Fitting a nanobody to the surface of EthD

How does one protein hold on to another at a site where greasy and polar groups lie side by side? Covering a leucine is usually favorable, but covering an arginine, a threonine or a stretch of backbone strips away water whose hydrogen bonds need replacing. That is the problem at our site on EthD, a bacterial ethyl tert-butyl ether degradation protein, and our binder is a nanobody. All the structures and binding changes here are a computational model's predictions, not observations.

Here is the target: MVKIVFCLRRNPAMSTEEFQDYWRNRHASLVAERAASLGILRYVQSHRLQTAAFDYMADERGCHVPPYDGVAELWFGSEKVLTRTKAPPEAALEATRDLIADEARFIDLQNSPIFVAVEHEIL

And here is the starting nanobody: DVQLQESGGGLVQAGGSLRLSCAASGSDLTEFTAGWWRQAPGKEREFVARIDRFGVITLADSVKGRFTISIDSAENTLALQMNRLKPEDTAVYYCFAGMLFIYWGQGTQVTVSS

This is the structural model for those sequences.
């Protein structure tokens, strides 16, 4: 099992509240509707809490990179689902285009890392 | 179904040139990120070059100034022009295309003799 990890910085034209609302209530529906055709087994959104109460964790470690506004995680059955010798059906390509286009509405794409990961369960 | 078919590999002397082609059927390559990776014997697969759907080109440092990548939209083919080839460029070259999913060709052998 592998996952896509998308580390989001909000579109600077949006407030944090607008970003969180769009992501959870608009974009999430688009992903859910397309999940089966794309082979997405699980989709989780982690929204950064809007509080200074935990800022000390970064200060104590010397973490200087500004935190992301959230993290999206999408699980797939194996790396082979993402790597193929034949293209997916047109419906899956269209679903991918739709999601990429919608991401540009609320995500600062130039400053938002995305990568594929494997999990190692420690606890 | 779309498949990727590489051609143009072969044996060439150091300092020479080769042009690799990758023909796609079914889907328009200009809608994908498309490019080339290579794998030398006993080594991990190494990035060579890509062109994204906006036309932005990225080249590996080891090939900058020597290799160029292009798409012929009319023929739906991806090309890699390889100039001033070195023995270190010897590898199997794989074309790829991707959006969410990535698709690989079967590879074509390039051998550069000293």
């Amino acid at each position: 099992m592998v996952k896509i990890v998308f580390c989001l910085r909000r579109n600077p034209a949006m407030s944090t509240e607008e970003f969180q609302d769009y992501w959870r209530n608009r974009h999430a529906s688009l992903v859910a509707e397309r999940a089966a055709s794309l082979g997405i087994l699980r989709y989780v959104q982690s929204h950064r809490l809007q509080t200074a109460a935990f800022d000390y964790m970064a200060d104590e470690r010397g973490c200087h990179v500004p935190p992301y506004d959230g993290v999206a995680e999408l699980w797939f059955g194996s790396e082979k689902v993402l790597t193929r010798t034949k293209a997916p059906p047109e419906a899956a390509l269209e679903a991918t285009r739709d999601l990429i286009a919608d991401e540009a509405r609320f995500i600062d794409l130039q400053n938002s890392p995305i990568f594929v990961a494997v999990e190692h369960e420690i606890l | 179904d779309v498949q990727l078919q590489e051609s143009g590999g072969g044996l060439v002397q150091a300092g020479g040139s080769l042009r690799l082609s990758c023909a796609a059927s079914g889907s328009d390559l200009t809608e994908f990120t498309a490019g080339w990776w290579r794998q030398a014997p006993g080594k991990e697969r190494e990035f060579v070059a890509r062109i994204d759907r906006f036309g932005v080109i990225t080249l590996a440092d080891s090939v900058k100034g020597r290799f160029t990548i292009s798409i012929d939209s009319a023929e739906n083919t991806l090309a890699l022009q390889m100039n001033r080839l070195k023995p270190e460029d010897t590898a199997v070259y794989y074309c790829f295309a991707g959006m969410l999913f990535i698709y690989w060709g079967q590879g074509t052998q390039v051998t550069v003799s000293s």

Residues are numbered sequentially along each chain, not by an antibody scheme. Each variant carries a mutation made on the running best and is compared with it. At the outset that is the starting nanobody, which the model cannot place on EthD with any confidence.

We begin in the binder's third antigen-binding loop, CDR3, with p.Ile102Tyr. By the model, this variant is less likely to bind. A branched hydrocarbon gives way to an aromatic ring with a hydroxyl, but neither version has a reliable pose, so contacts cannot tell us why. We keep the starting sequence.

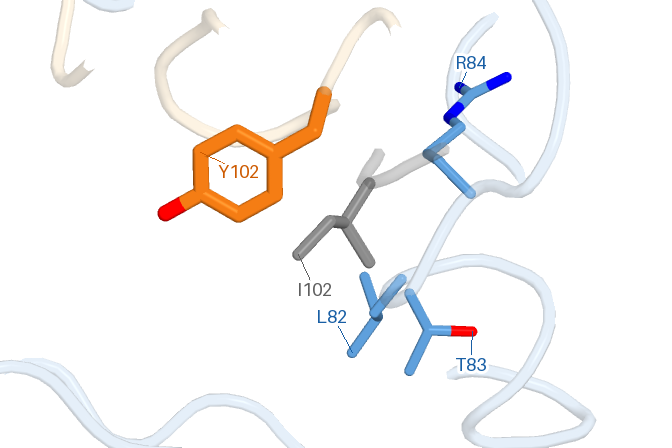
The binder mutation p.Ile102Tyr near target Leu82, Thr83 and Arg84, with the old side chain in gray, the new one in orange and target residues in blue. Throughout, dashed lines are the polar contacts of just the one model drawn; the text counts only contacts that most of the models share.

One position along, p.Tyr103Arg also makes predicted binding less likely. It trades an aromatic ring for a flexible, positively charged side chain. The nanobody's placement is uncertain before and after, leaving no interaction to blame, and the mutation is dropped.

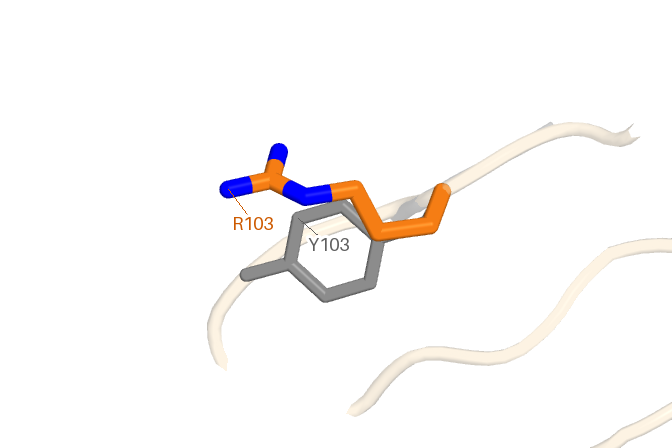
The p.Tyr103Arg mutation, with the old binder laid onto the new pose and no target residue near enough to draw.

Over in the binder's CDR1, we try p.Phe32Thr, and the model finds the variant less likely to bind. Threonine is smaller and more polar than phenylalanine, though with no trustworthy complex we cannot say whether that matters at the interface. The start remains our running best.

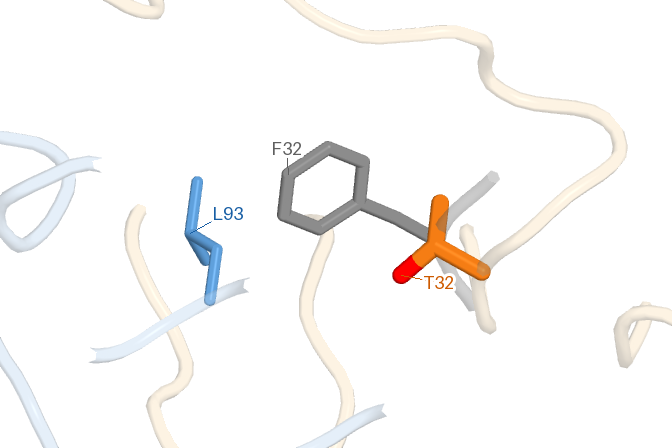
The p.Phe32Thr mutation beside target Leu93.

Back in CDR3 comes p.Gly98Ala, which is more likely to bind, by the model. The glycine design has no dependable pose. The alanine design does, yet Ala98 itself makes no consistent contact with EthD, so any benefit is presumably indirect. Glycine gives a backbone unusual freedom, and adding a methyl group narrows the choices, which may help the loop present its other residues to the target. We carry Ala98 forward.

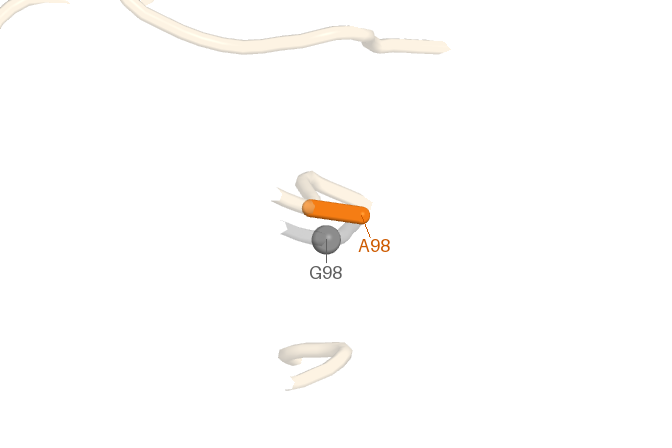
The p.Gly98Ala mutation, with no target residue close enough to show.

On that background we make p.Phe101His, also in CDR3, and the predicted likelihood of binding rises. The phenylalanine rests against target Leu38, Val81, Leu82 and Pro88. Histidine gives up Val81, keeps the others and adds a hydrogen bond to the backbone of Leu38. Elsewhere, binder Asp1 no longer sits close to target Glu90, which separates like charges.

Histidine plausibly suits this spot because it is both flat and polar: its ring can lie against hydrocarbon while a nitrogen pairs with the target's main chain. The relief of repulsion may contribute too. The running best now has Ala98 and His101.

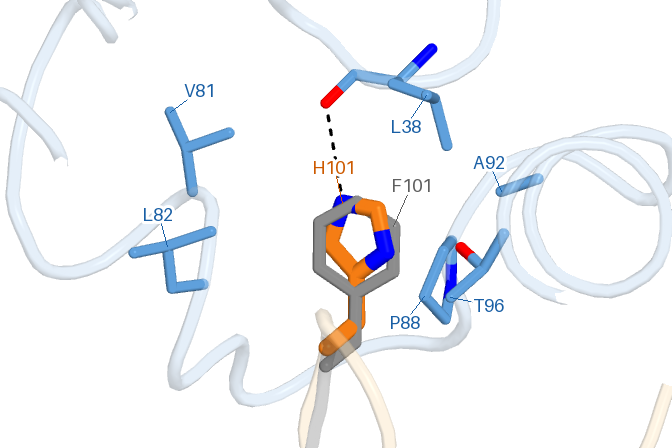
The p.Phe101His mutation among target Leu38, Val81, Leu82, Pro88, Ala92 and Thr96.

Now p.Ile102Tyr comes around again, and this time the model calls the variant more likely to bind. Isoleucine makes a backbone-to-backbone hydrogen bond with target Leu82 and leans on Thr83, and tyrosine does just the same. The ring may cover that threonine better, but the contacts do not explain the gain. Notice that the same mutation has gone opposite ways in different backgrounds, perhaps because a side chain can only help once its loop is suitably placed. Tyr102 joins Ala98 and His101 in the running best.

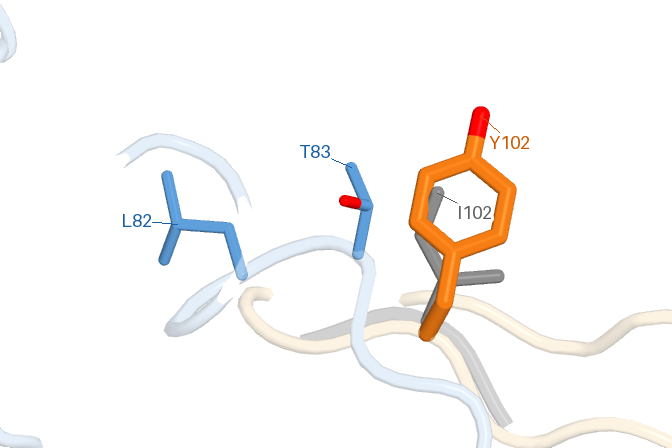
The p.Ile102Tyr mutation next to target Leu82 and Thr83.

We also revisit p.Tyr103Arg, and the result is far less likely to bind, according to the model. In the running best, binder Tyr103 lies against target Pro88, a familiar pairing in which proline's ring meets an aromatic surface. Arginine finds no lasting partner on EthD, and the nanobody takes up a different pose. It seems that the tyrosine helps to set the binder's orientation, and it stays.

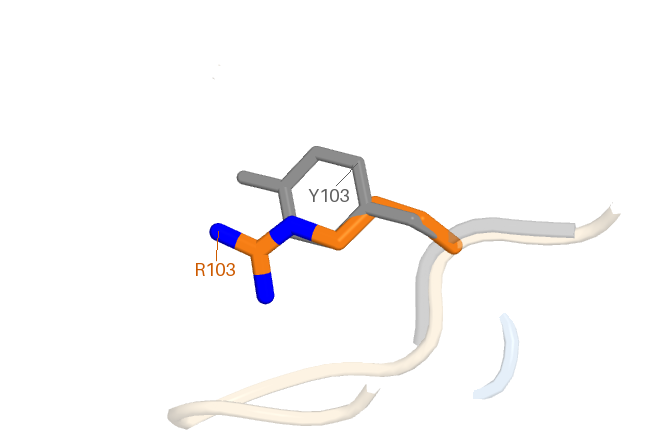
The p.Tyr103Arg mutation, with the earlier binder superimposed on the new pose and no target residue within drawing range.

What about p.Tyr102Ala? Modelled binding becomes much less likely. The tyrosine design has its main-chain hydrogen bond to target Leu82 and its contact with Thr83, whereas the alanine design cannot be placed reliably. Alanine has the same backbone groups, so merely having them is apparently not enough. Since both isoleucine and tyrosine support that bond, a reasonable inference is that a bulky side chain helps hold the backbone in position. We retain Tyr102.

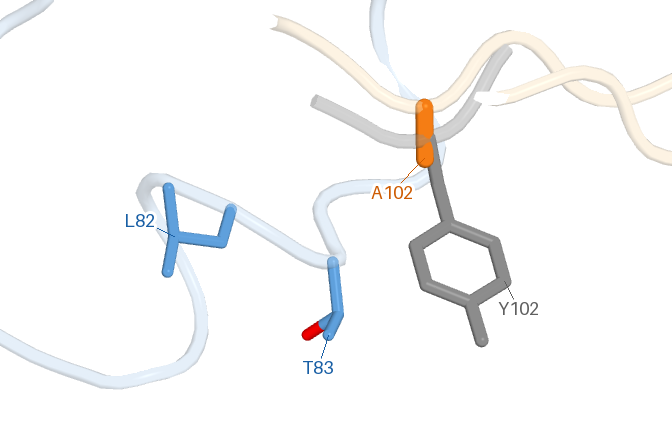
The p.Tyr102Ala variant laid onto the earlier design's pose, with target Leu82 and Thr83.

Next is p.Tyr103Trp, which the model rates far less likely to bind. Where tyrosine touches target Pro88, tryptophan reaches Arg84, Lys86, Ala87, Pro88 and Leu93. Its neighbors gain contacts as well: binder His101 meets target Arg84, binder Tyr102 forms a backbone-to-backbone hydrogen bond with that same arginine, and binder Trp104 rests on target Thr83.

But there is a price. Binder Met99 leaves target Leu93, and His101 loses both its hydrogen bond to target Leu38 and its packing against Leu82. The larger ring appears to rearrange the interface, exchanging valuable interactions for poorer ones. Touching more of the target need not mean fitting it better, and we set this variant aside.

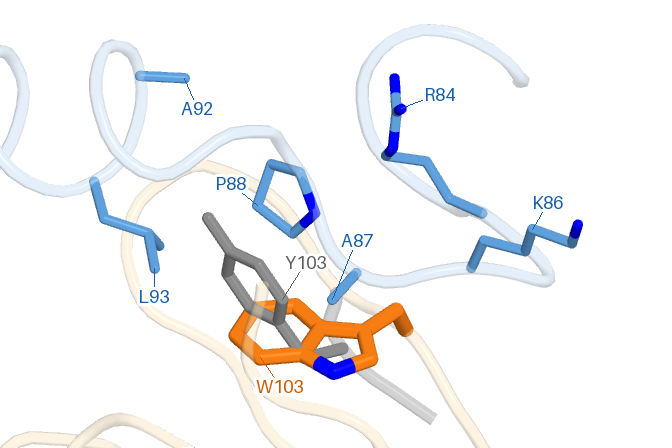
The p.Tyr103Trp mutation with target Arg84, Lys86, Ala87, Pro88, Ala92 and Leu93.

Returning to CDR1, p.Phe32Tyr leaves the nanobody much less likely to bind in the prediction. Binder Phe32 sits against target Leu93, a purely nonpolar contact, and with tyrosine the model no longer settles on a pose. The only addition is a hydroxyl, which may lack room or a hydrogen-bonding partner. The running best is unchanged.

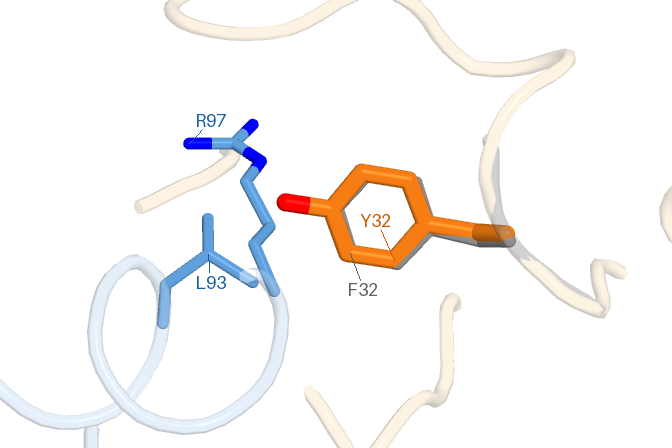
The p.Phe32Tyr variant overlaid on the earlier pose, with target Leu93 and Arg97.

With p.Tyr103Glu in CDR3, the computed likelihood of binding falls sharply. The ring that covers target Pro88 becomes a carboxylate, and no convincing complex emerges. Both a positive and a negative side chain have now fared badly here, which points to the loss of tyrosine's fit more than to the sign of the charge.

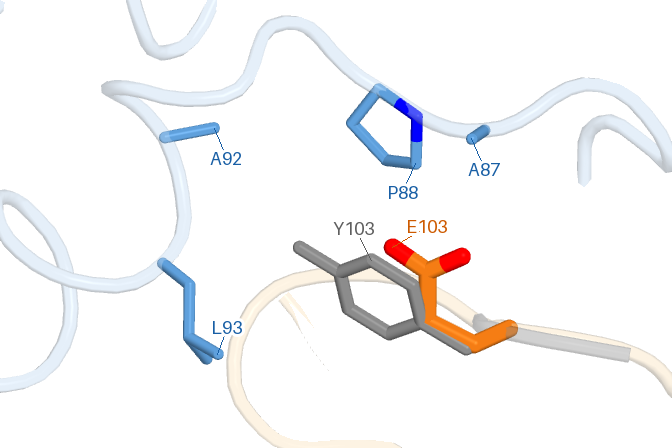
The p.Tyr103Glu variant placed on the earlier pose, near target Ala87, Pro88, Ala92 and Leu93.

Then we have p.Phe32Met, and by the model it is far less likely to bind. Methionine is hydrophobic and could in principle take over the contact with target Leu93, yet the variant's placement is uncertain. Taken with threonine and tyrosine, this suggests that binder position 32 needs the shape of a rigid, wholly nonpolar ring. Phe32 stays.

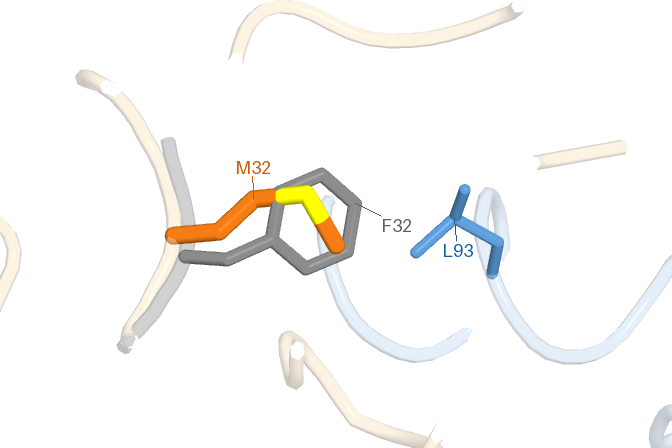
The p.Phe32Met variant superimposed on the earlier pose, beside target Leu93.

In CDR3, p.Leu100Gly makes binding much less likely, as the model sees it. Binder Leu100 nestles against target Leu38, Leu82 and Thr96, bridging helical residues that lie far apart in sequence. Glycine has no side chain to fill that space, and the pose becomes unreliable. Lost hydrophobic packing and a floppier loop are both plausible causes, and this mutation cannot separate them. We keep the leucine.

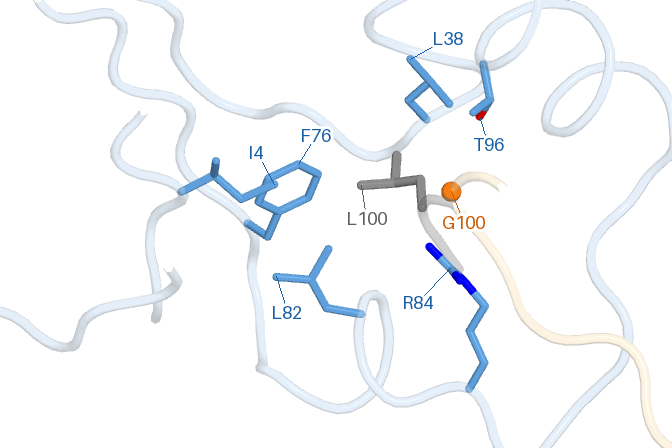
The p.Leu100Gly mutation amid target Ile4, Leu38, Phe76, Leu82, Arg84 and Thr96.

Consider p.Tyr103Lys: the prediction is a variant far less likely to bind. Lysine has a stretch of hydrocarbon, but no flat face to offer target Pro88 as tyrosine does, and the model cannot position the variant with assurance. As with arginine and glutamate, a flexible charged chain looks like a poor substitute for the ring.

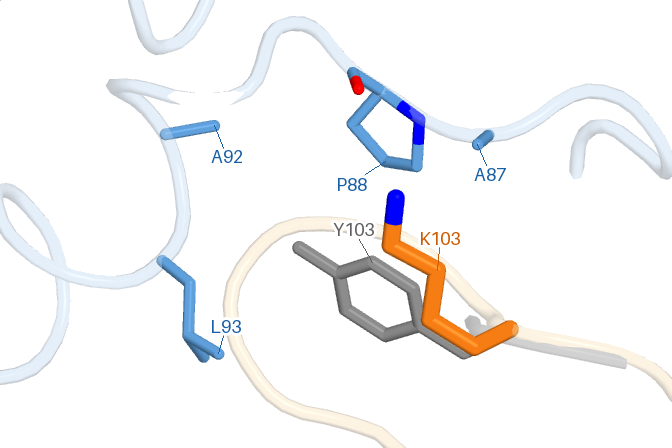
The p.Tyr103Lys variant laid over the earlier pose, with target Ala87, Pro88, Ala92 and Leu93.

Turning to CDR1, we make p.Glu31Leu, and the modelled chance of binding drops steeply. Binder Glu31 forms a salt bridge with Arg97 on a target helix. Leucine is of broadly similar size but cannot answer that positive charge, and the variant has no well-defined pose. This part of the site appears to call for a charged partner, so the glutamate remains.

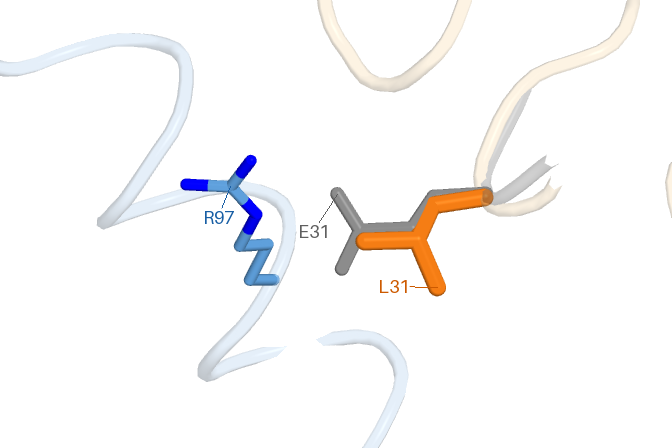
The p.Glu31Leu variant set onto the earlier pose, next to target Arg97.

At the same position, p.Glu31Ser is likewise much less likely to bind, by the model. Serine can make hydrogen bonds, but it is short and neutral, and again no reliable complex replaces the one with the salt bridge to target Arg97. Since a polar replacement suffers along with a greasy one, glutamate's charge, and perhaps its reach, is probably what matters.

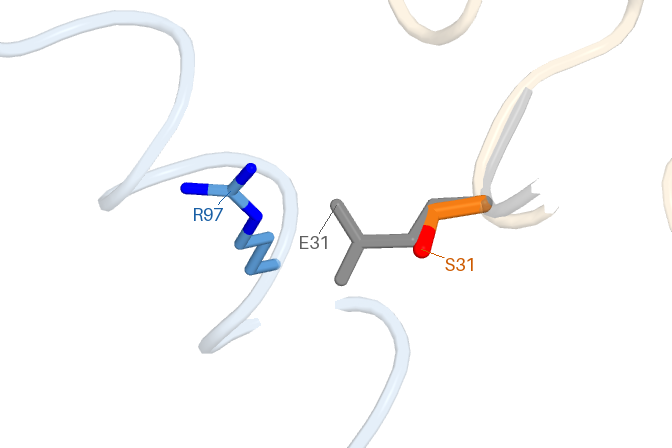
The p.Glu31Ser variant overlaid on the earlier pose, with target Arg97.

In CDR3 again, p.Tyr103Val gives a nanobody that the model judges far less likely to bind. Valine is nonpolar, but may be too short to reach target Pro88 as tyrosine does, and the pose is left in doubt. With tryptophan apparently too large and the charged residues unsuitable, binder position 103 seems to select for size and shape together. The running best stands.

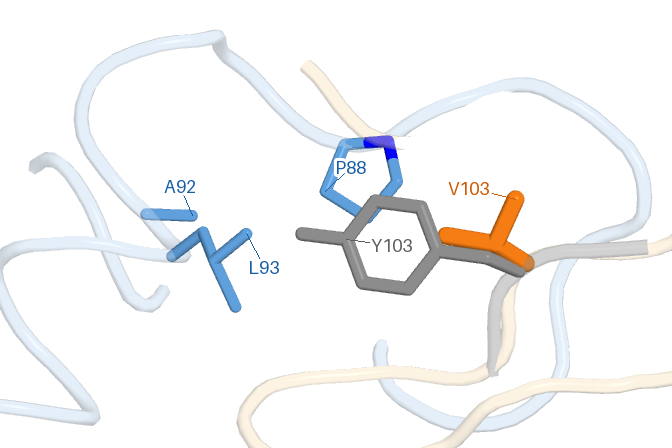
The p.Tyr103Val variant placed on the earlier pose, with target Pro88, Ala92 and Leu93.

The best design overall therefore combines p.Gly98Ala, p.Phe101His and p.Ile102Tyr. By the model it is far more likely to bind than the start, and its interface is predicted with confidence.

Here is its sequence: DVQLQESGGGLVQAGGSLRLSCAASGSDLTEFTAGWWRQAPGKEREFVARIDRFGVITLADSVKGRFTISIDSAENTLALQMNRLKPEDTAVYYCFAAMLHYYWGQGTQVTVSS

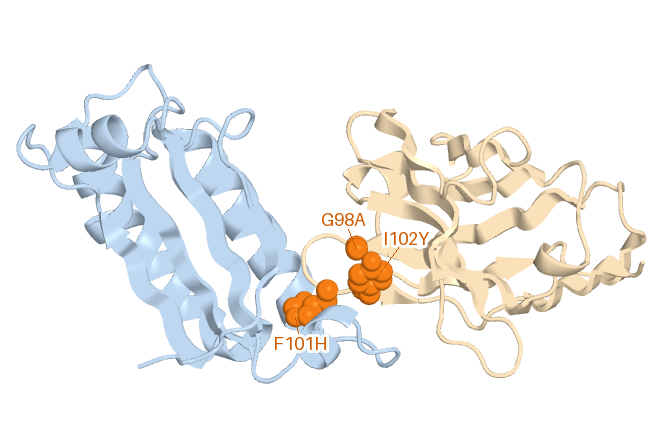
The whole final complex, with the target in pale blue, the binder in pale orange and the side chains that differ from the start as orange spheres.

So what does EthD want from a binder? The predictions favor a CDR3 that supplies hydrophobic bulk, with Leu100 against target Leu38, Leu82 and Thr96, and Met99 against target Leu93, Thr96, Arg97 and Ile100. They also favor hydrogen bonds to the target's backbone: binder His101, a polar ring, pairs with Leu38, the main chain of bulky Tyr102 with Leu82, and framework Trp104 with Thr83 and Arg84. Aromatic rings of a particular size add to the packing, binder Phe32 on target Leu93 and binder Tyr103 on target Pro88. Target Arg97 is met by the negative charge of binder Glu31 and a hydrogen bond from Ser27. The binder's Ser27, Met99 and Trp104 are never mutated here, so their roles rest on the modelled structure alone.

The predictions also prefer alanine to glycine at binder position 98, even without a steady target contact. They argue against stripping the side chains at 100 or 102, removing the charge at 31, or replacing the rings at 32 and 103, even with close aromatic relatives.